Side-chain replacements in a minibinder against DNA (cytosine-5-)-methyltransferase

A helix that displays hydrocarbon side chains among charged and polar ones poses a chemical problem: a binder must cover the nonpolar surface without depriving the neighbouring groups of water or other partners. The site considered here, on DNA (cytosine-5-)-methyltransferase, is of this kind. All structures are computed, as is every judgement of whether a replacement strengthens, weakens or preserves binding; nothing is measured.

The target sequence, possibly a single domain of the protein, is: MTDAERRLWYHLRANRLQGIKFKRQKPLGSYIVDFVCLDKKLVIEVDGGQHQEQAAYDQERDAWLRREGFEVLRFWNTDVLKNMEGVLVTIMRAVQERTLSPDPSPTSVGGEKRISADPT

The starting binder, 90 residues long, is: SALRRAERRFRRKKRRLAASEARVRNLERWLRRSEAAGGDLAEQAAARRTIKAIYKAMIKAFMEIFAVYRLIQRLKRELRRLGLRSPDEQ

Structure prediction before any mutation:
């Protein structure tokens, strides 16, 4: 676990996000995800930086997760370390949308979401 | 009714949250432009502080919205259990 992952887990653990249960380091198919809320089908990935090959692997992994009905939120380590509040807002927004949405589709609805928190 | 009051609170809190989201987006856009143009560093620092303060307020707002949402769901279940229709379903 990276330092960024540990810091984010502190906020997600023990149902601290309004009773939403997150698990960490959870196997989903052939992949192990950093954090997941199974009830809302929401995956959270914290990314430390990458080569082009790692980006292609992440793209295929995210596509598979989306086919399985998950929404994938991907954050940079620096966003977690320097803008935890923006990260939490983005996660809470996604949870709210999937809680209030009449149909969070398991497979056919996809969207890559990137934290729009700007460099700080 | 209690349900209608809770639904009005929910809509009001969502509107206020959306306004805060718009404020952050506008400040972040301004900050990016100011940084690219080599603008005033003190104004940039003030904008960063304001953005952080708004994010903190938004976290609290999200918690309040979820609390009201759960209240609404509980009230709807109680009305169904008692055989009453919600005012919004009439």
């Amino acid at each position: 676990m990276t330092d960024a992952e540990r810091r984010l887990w502190y906020h997600l653990r023990a149902n601290r996000l309004q009773g939403i249960k997150f698990k960490r380091q959870k196997p989903l198919g052939s992949y192990i995800v950093d954090f997941v809320c199974l009830d809302k089908k929401l995956v959270i990935e914290v990314d430390g930086g990458q080569h082009q090959e790692q980006a292609a692997y992440d793209q295929e992994r995210d596509a598979w997760l989306r086919r399985e009905g998950f929404e994938v939120l991907r954050f940079w380590n620096t966003d977690v370390l320097k803008n935890m509040e923006g990260v939490l807002v983005t996660i809470m927004r996604a949870v709210q949308e999937r809680t209030l949405s009449p149909d969070p589709s398991p497979t056919s609805v996809g969207g890559e979401k990137r934290i729009s928190a700007d460099p700080t | 009714s209690a349900l209608r009051r809770a639904e009005r609170r929910f809509r009001r809190k969502k509107r206020r949250l959306a306004a805060s989201e718009a404020r952050v987006r506008n400040l972040e856009r301004w900050l990016r432009r100011s940084e690219a143009a080599g603008g005033d560093l003190a104004e940039q620092a003030a904008a960063r502080r304001t953005i952080k303060a708004i994010y903190k307020a938004m976290i609290k707002a999200f918690m309040e919205i979820f609390a009201v949402y759960r209240l609404i769901q509980r009230l709807k279940r109680e009305l169904r259990r008692l055989g009453l229709r919600s005012p919004d379903e009439q």

The binder's second helix supplies most of the starting interface. Its K52, Y55, K56, M58 and I59 cover the target helix from E85 to M92, while F62, M63, F66 and Y69 continue toward target L100 and reach the loop residue Q18. From the binder's first helix, F10 meets target L100 and E21 forms a salt bridge with target R93. Each candidate is compared with its parent, the best design up to that point.

Bearing F66L and R70N, the binder is predicted to hold the target with about the same strength. The smaller residue at 66 keeps target Q18 but gives up V95, Q96 and T99, while position 70 loses only a marginal contact. Elsewhere, binder I59 reaches target V89 and F62 gains a backbone hydrogen bond with target Q96, which may compensate. The parent is retained.

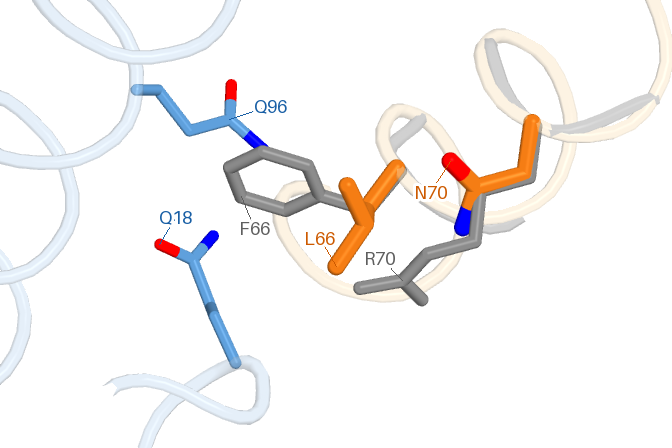
F66L and R70N near target Q18 and Q96, with the old binder laid onto the new pose, old side chains in gray, new ones in orange and target residues in blue. The close-ups each come from a single predicted structure, whose polar contacts are dashed; the text counts only contacts that most of the models share.

Together, K52R, K56Y and M58W render the modelled binder far less adherent. In the parent, both lysines lie against target E85 and the methionine against V89, but the candidate has no reliable pose. Crowding by the new rings is plausible, although no single replacement can be blamed.

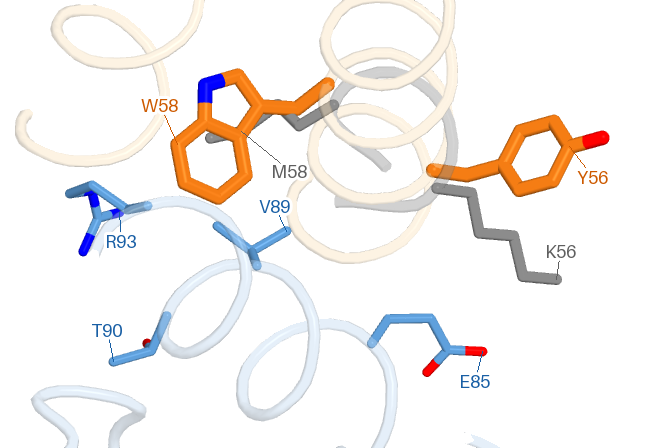
M58W and K56Y laid onto the parent's pose, beside target E85, V89, T90 and R93.

When E21V, R32S and Y55W are modelled, the complex is greatly destabilized. Valine cannot preserve the salt bridge to target R93, and tryptophan enlarges a ring that rests on target E85, G86 and V89. Binder R32 has no stable contact to lose. Lost charge pairing or added bulk could be responsible, but the candidate's placement is uncertain.

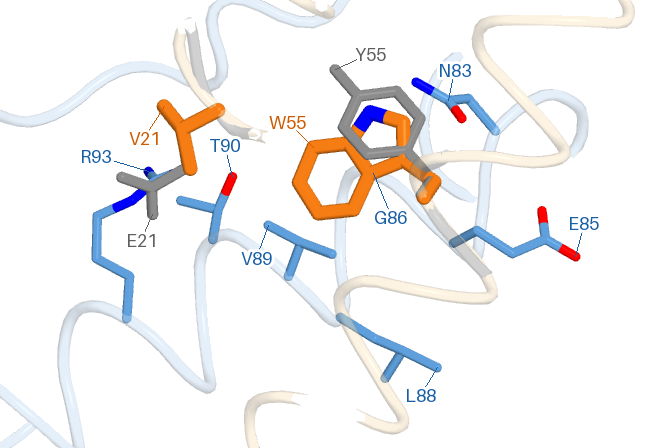
Y55W and E21V superimposed on the parent's pose, with target E85, G86, V89 and R93.

Carrying I59H alone, the binder is expected to associate far less readily. The parent's isoleucine sits against target E85, L88 and M92, whereas the histidine variant cannot be placed with confidence. A polar, planar ring probably suits this largely aliphatic patch poorly.

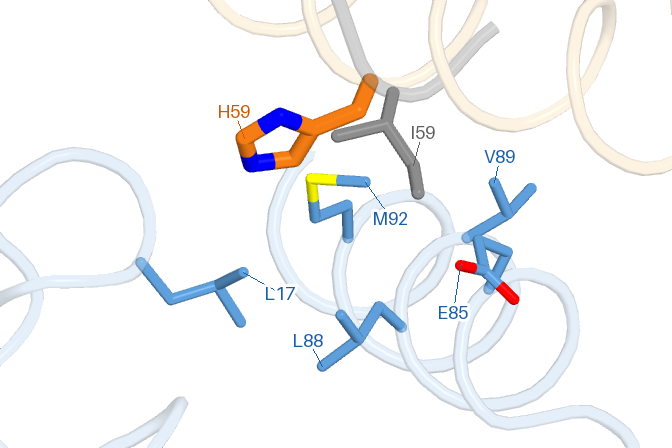
I59H among target L17, E85, L88, V89 and M92.

The computed verdict on F10I, K52R and K56G is weaker binding. These replacements alter the ring touching target L100 and both lysines beside target E85, and glycine may also loosen the binder's helix. Without a dependable pose, the cause remains open.

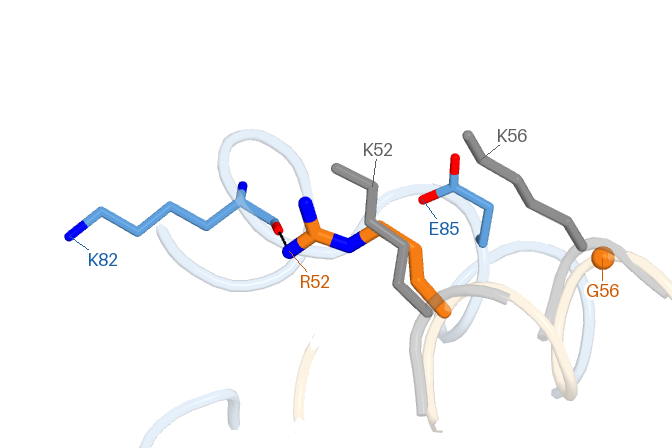
K52R and K56G near target K82 and E85.

Relative to the parent, E21S and K56V leave the predicted association essentially unaltered. Serine exchanges the salt bridge with target R93 for a hydrogen bond, valine only grazes target E85, and binder M63 leaves target M92. Neither original charge appears indispensable, but the starting design remains the parent.

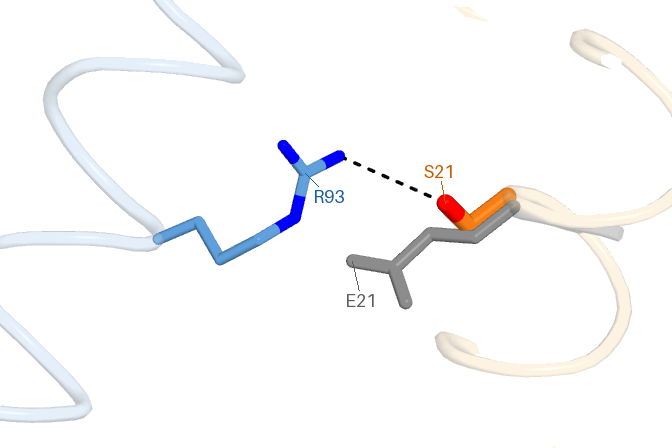
E21S beside target R93.

With E28Y, I59L and F62Y, the binder has about the same predicted affinity. On the first helix, Y28 hydrogen-bonds to target N83 and touches D118 and P119. Binder L59 trades target M92 for V89, Y62 relinquishes V89, and F66 takes over from M63 against target M92. The rearranged contacts bring no evident net benefit, and the candidate is set aside.

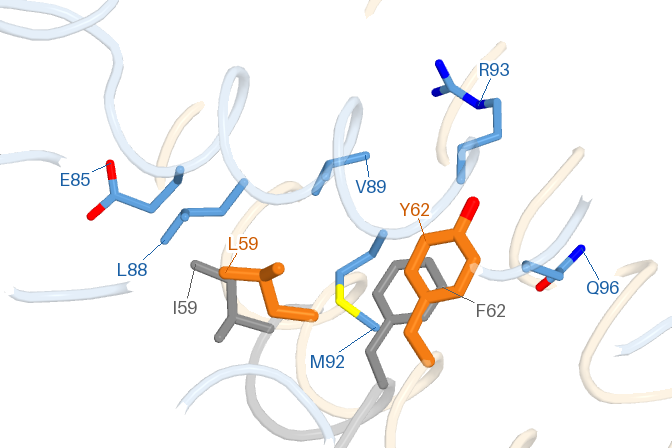
F62Y and I59L against target E85, L88, V89, M92, R93 and Q96.

The pair F62Y and R70L makes the modelled binder adhere more strongly. Tyrosine keeps target M92, R93 and Q96, releases V89 and adds a backbone hydrogen bond with Q18. Leucine makes no lasting contact where arginine brushed target Q18. The new bond may contribute, although this comparison cannot separate the replacements. Both pass into the new parent.

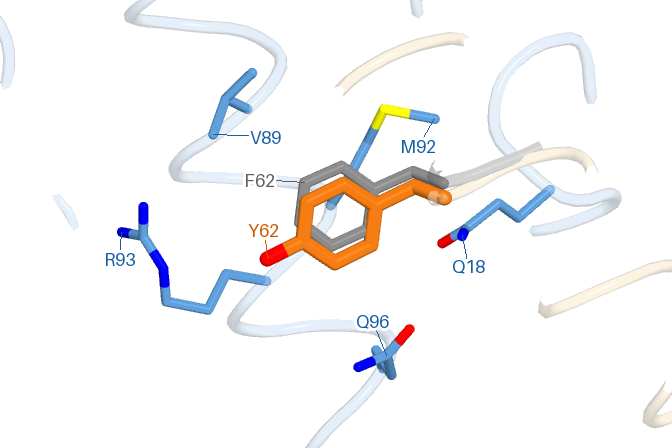
F62Y with target Q18, V89, M92, R93 and Q96.

Modelling E21W with Y62D destabilizes the complex severely and yields no trustworthy pose. Tryptophan removes the charge paired with target R93, while aspartate puts a short carboxylate in place of the ring covering target M92, R93 and Q96. The loss of that cover is one likely cost.

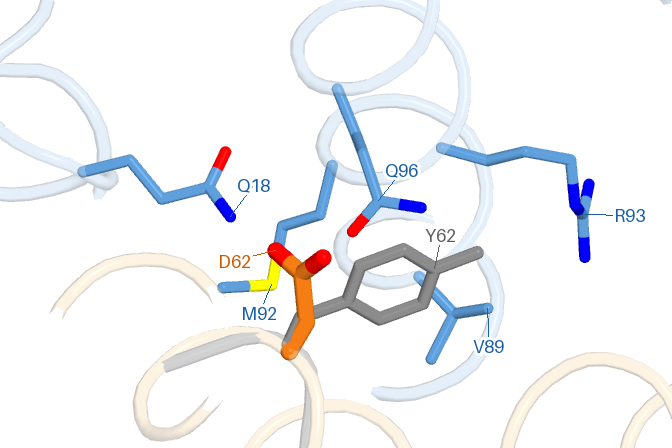
Y62D laid onto the parent's pose, near target Q18, M92, R93 and Q96.

Given F66Y, the binder is expected to associate much as before. Either ring lies against target Q18 and T99, so the hydroxyl seems to add little. The parent keeps phenylalanine.

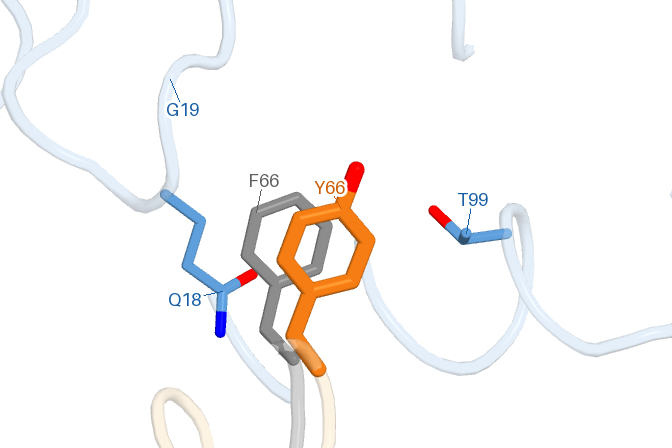
F66Y beside target Q18, G19 and T99.

For Y55R, M63G and Y69H, the computed verdict is improved binding. Arginine preserves contact with target E85, G86 and V89 and adds a hydrogen bond to N83; its charge may also suit the acidic E85. Glycine gives up target M92, while histidine retains T99 and L100. Binder I59 moves from target E85 and M92 toward Q18 and V89, and Y62 loses its backbone bond with Q18. The credit belongs to the set, and all three replacements are carried forward.

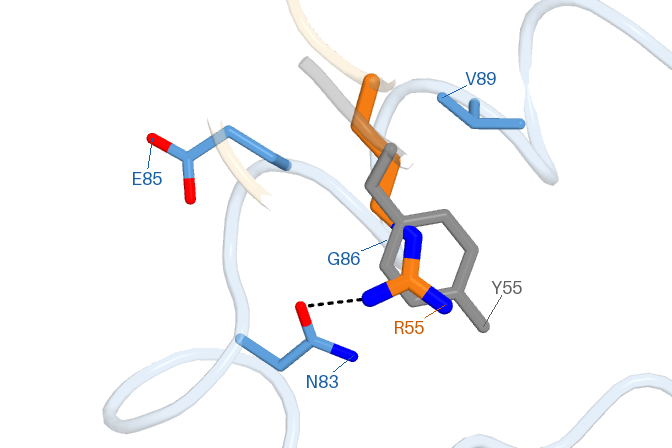
Y55R with target N83, E85, G86 and V89.

Against this parent, the reversion Y62F weakens the predicted association. Phenylalanine regains target V89, but the pose shifts: binder I59 returns from target Q18 and V89 to E85 and M92, and H69 loses target T99. This comparison isolates the hydroxyl, which may help set the binder's position beside the polar target residues R93 and Q96. Tyrosine stays.

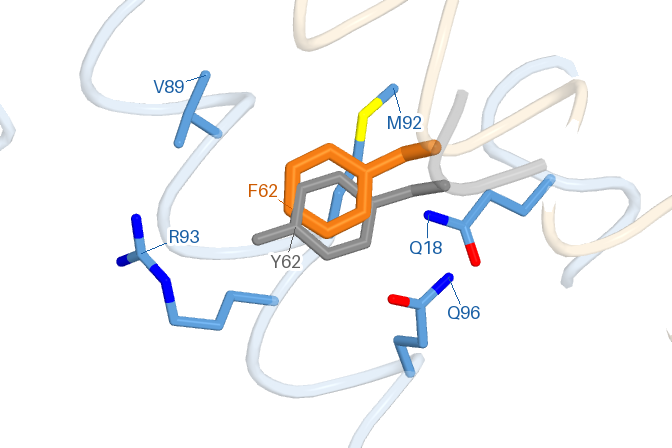
Y62F near target Q18, V89, M92, R93 and Q96.

Bearing F66L alone, the binder is predicted to bind far more strongly, and it becomes the parent. Both side chains touch target T99, so the contacts do not explain the gain. The same replacement is neutral alongside R70N in the starting design, which suggests that its value depends on the surrounding residues.

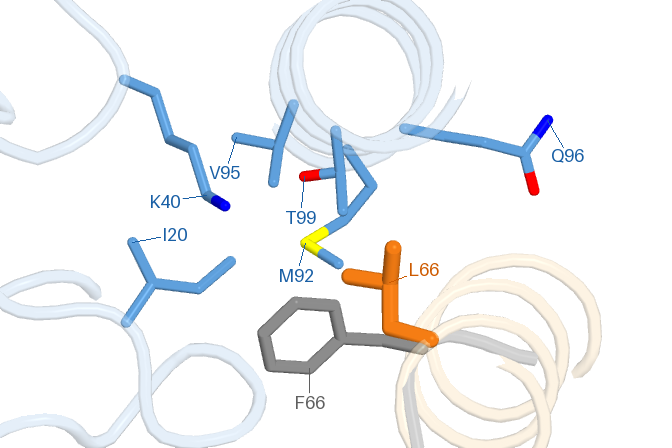
F66L among target I20, K40, M92, V95, Q96 and T99.

The replacement K14M renders the modelled binder much less adherent. This first-helix lysine only skims target L100, and the methionine variant has no well-defined pose. So slight a contact cannot account for the loss, though the charge may matter indirectly.

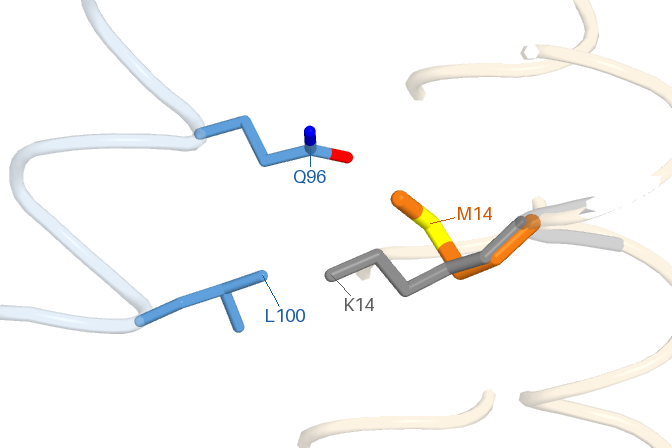
K14M superimposed on the parent's pose, near target Q96 and L100.

When I59V, K60S and L66R are modelled, the complex is strongly destabilized. Valine retains target Q18, L88 and V89, and position 60 remains marginal. Arginine abandons target T99 for a hydrogen bond to the backbone of Q18. That bond may be a poor exchange for nonpolar packing, although the other replacements could also contribute.

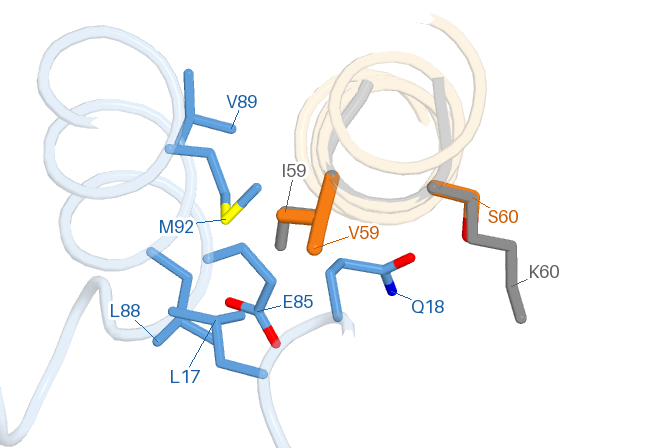
I59V and K60S near target Q18, L88, V89 and M92.

Carrying K52Y and I59Y, the binder is expected to engage far less readily. Tyrosines replace both a lysine beside target E85 and the isoleucine against target Q18, L88 and V89, and no credible pose results. Taken with I59H, this suggests that position 59 accommodates polar rings poorly.

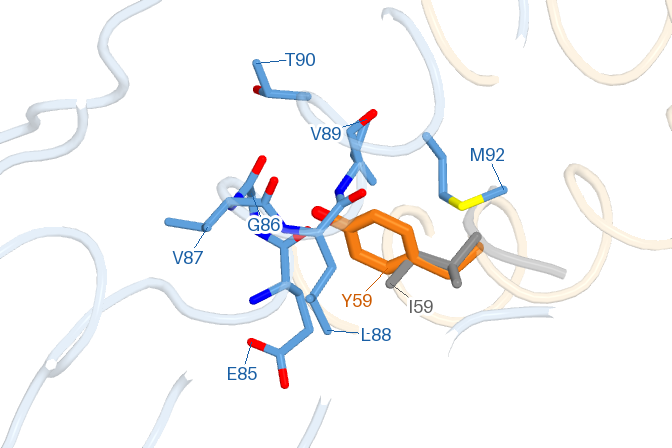
I59Y laid onto the parent's pose, with target E85, L88, V89 and M92.

The computed verdict on L66N and H69L is much weaker binding. Asparagine hydrogen-bonds to target T99 where leucine packed, L69 touches target T99 as well as L100, and binder I59 loses target Q18. Again a polar residue at 66 accompanies a large loss despite a new hydrogen bond, although its effect is not isolated. The parent is retained.

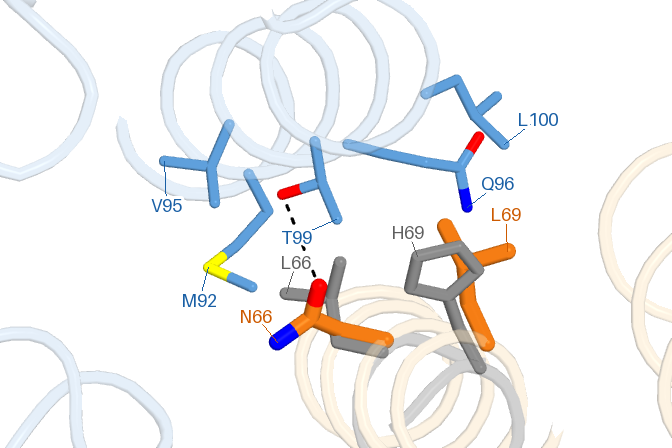
L66N and H69L beside target M92, V95, Q96, T99 and L100.

The best design overall therefore carries Y55R, F62Y, M63G, F66L, Y69H and R70L. Its interface is modelled with confidence, and its predicted binding is far stronger than that of the starting design.

Its sequence is: SALRRAERRFRRKKRRLAASEARVRNLERWLRRSEAAGGDLAEQAAARRTIKAIRKAMIKAYGEILAVHLLIQRLKRELRRLGLRSPDEQ

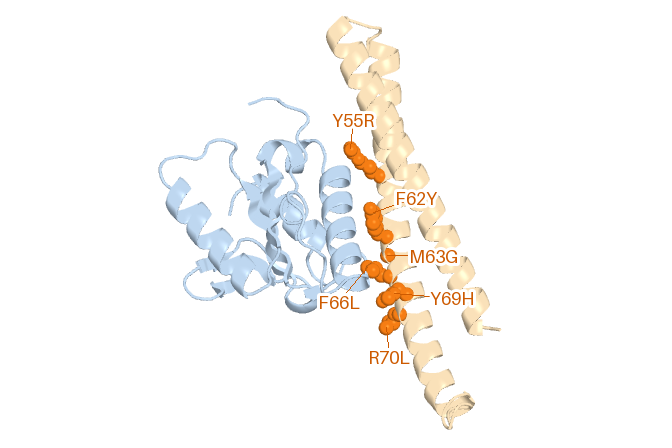
The final complex, with the target in pale blue, the binder in pale orange and side chains that differ from the start as orange spheres.

The predictions favor an interface centred on binder positions 59, 62 and 66. Position 59 suits an aliphatic side chain such as isoleucine against target L88 and V89. Position 62 prefers tyrosine, which covers target M92, R93 and Q96 and, in the final model, hydrogen-bonds to R93. Position 66 prefers leucine against target T99, at least among the final neighbouring residues. Around this centre, the favored binder places R55 by target N83, K52 and K56 by E85, M58 on V89, E21 opposite R93, and F10 and H69 on L100.

The predictions disfavor histidine at 59 and methionine in place of K14. On the weaker evidence of combined replacements, they also argue against added aromatic bulk from 52 to 59, aspartate at 62, and arginine or asparagine at 66, where a new hydrogen bond does not appear to repay lost nonpolar contact.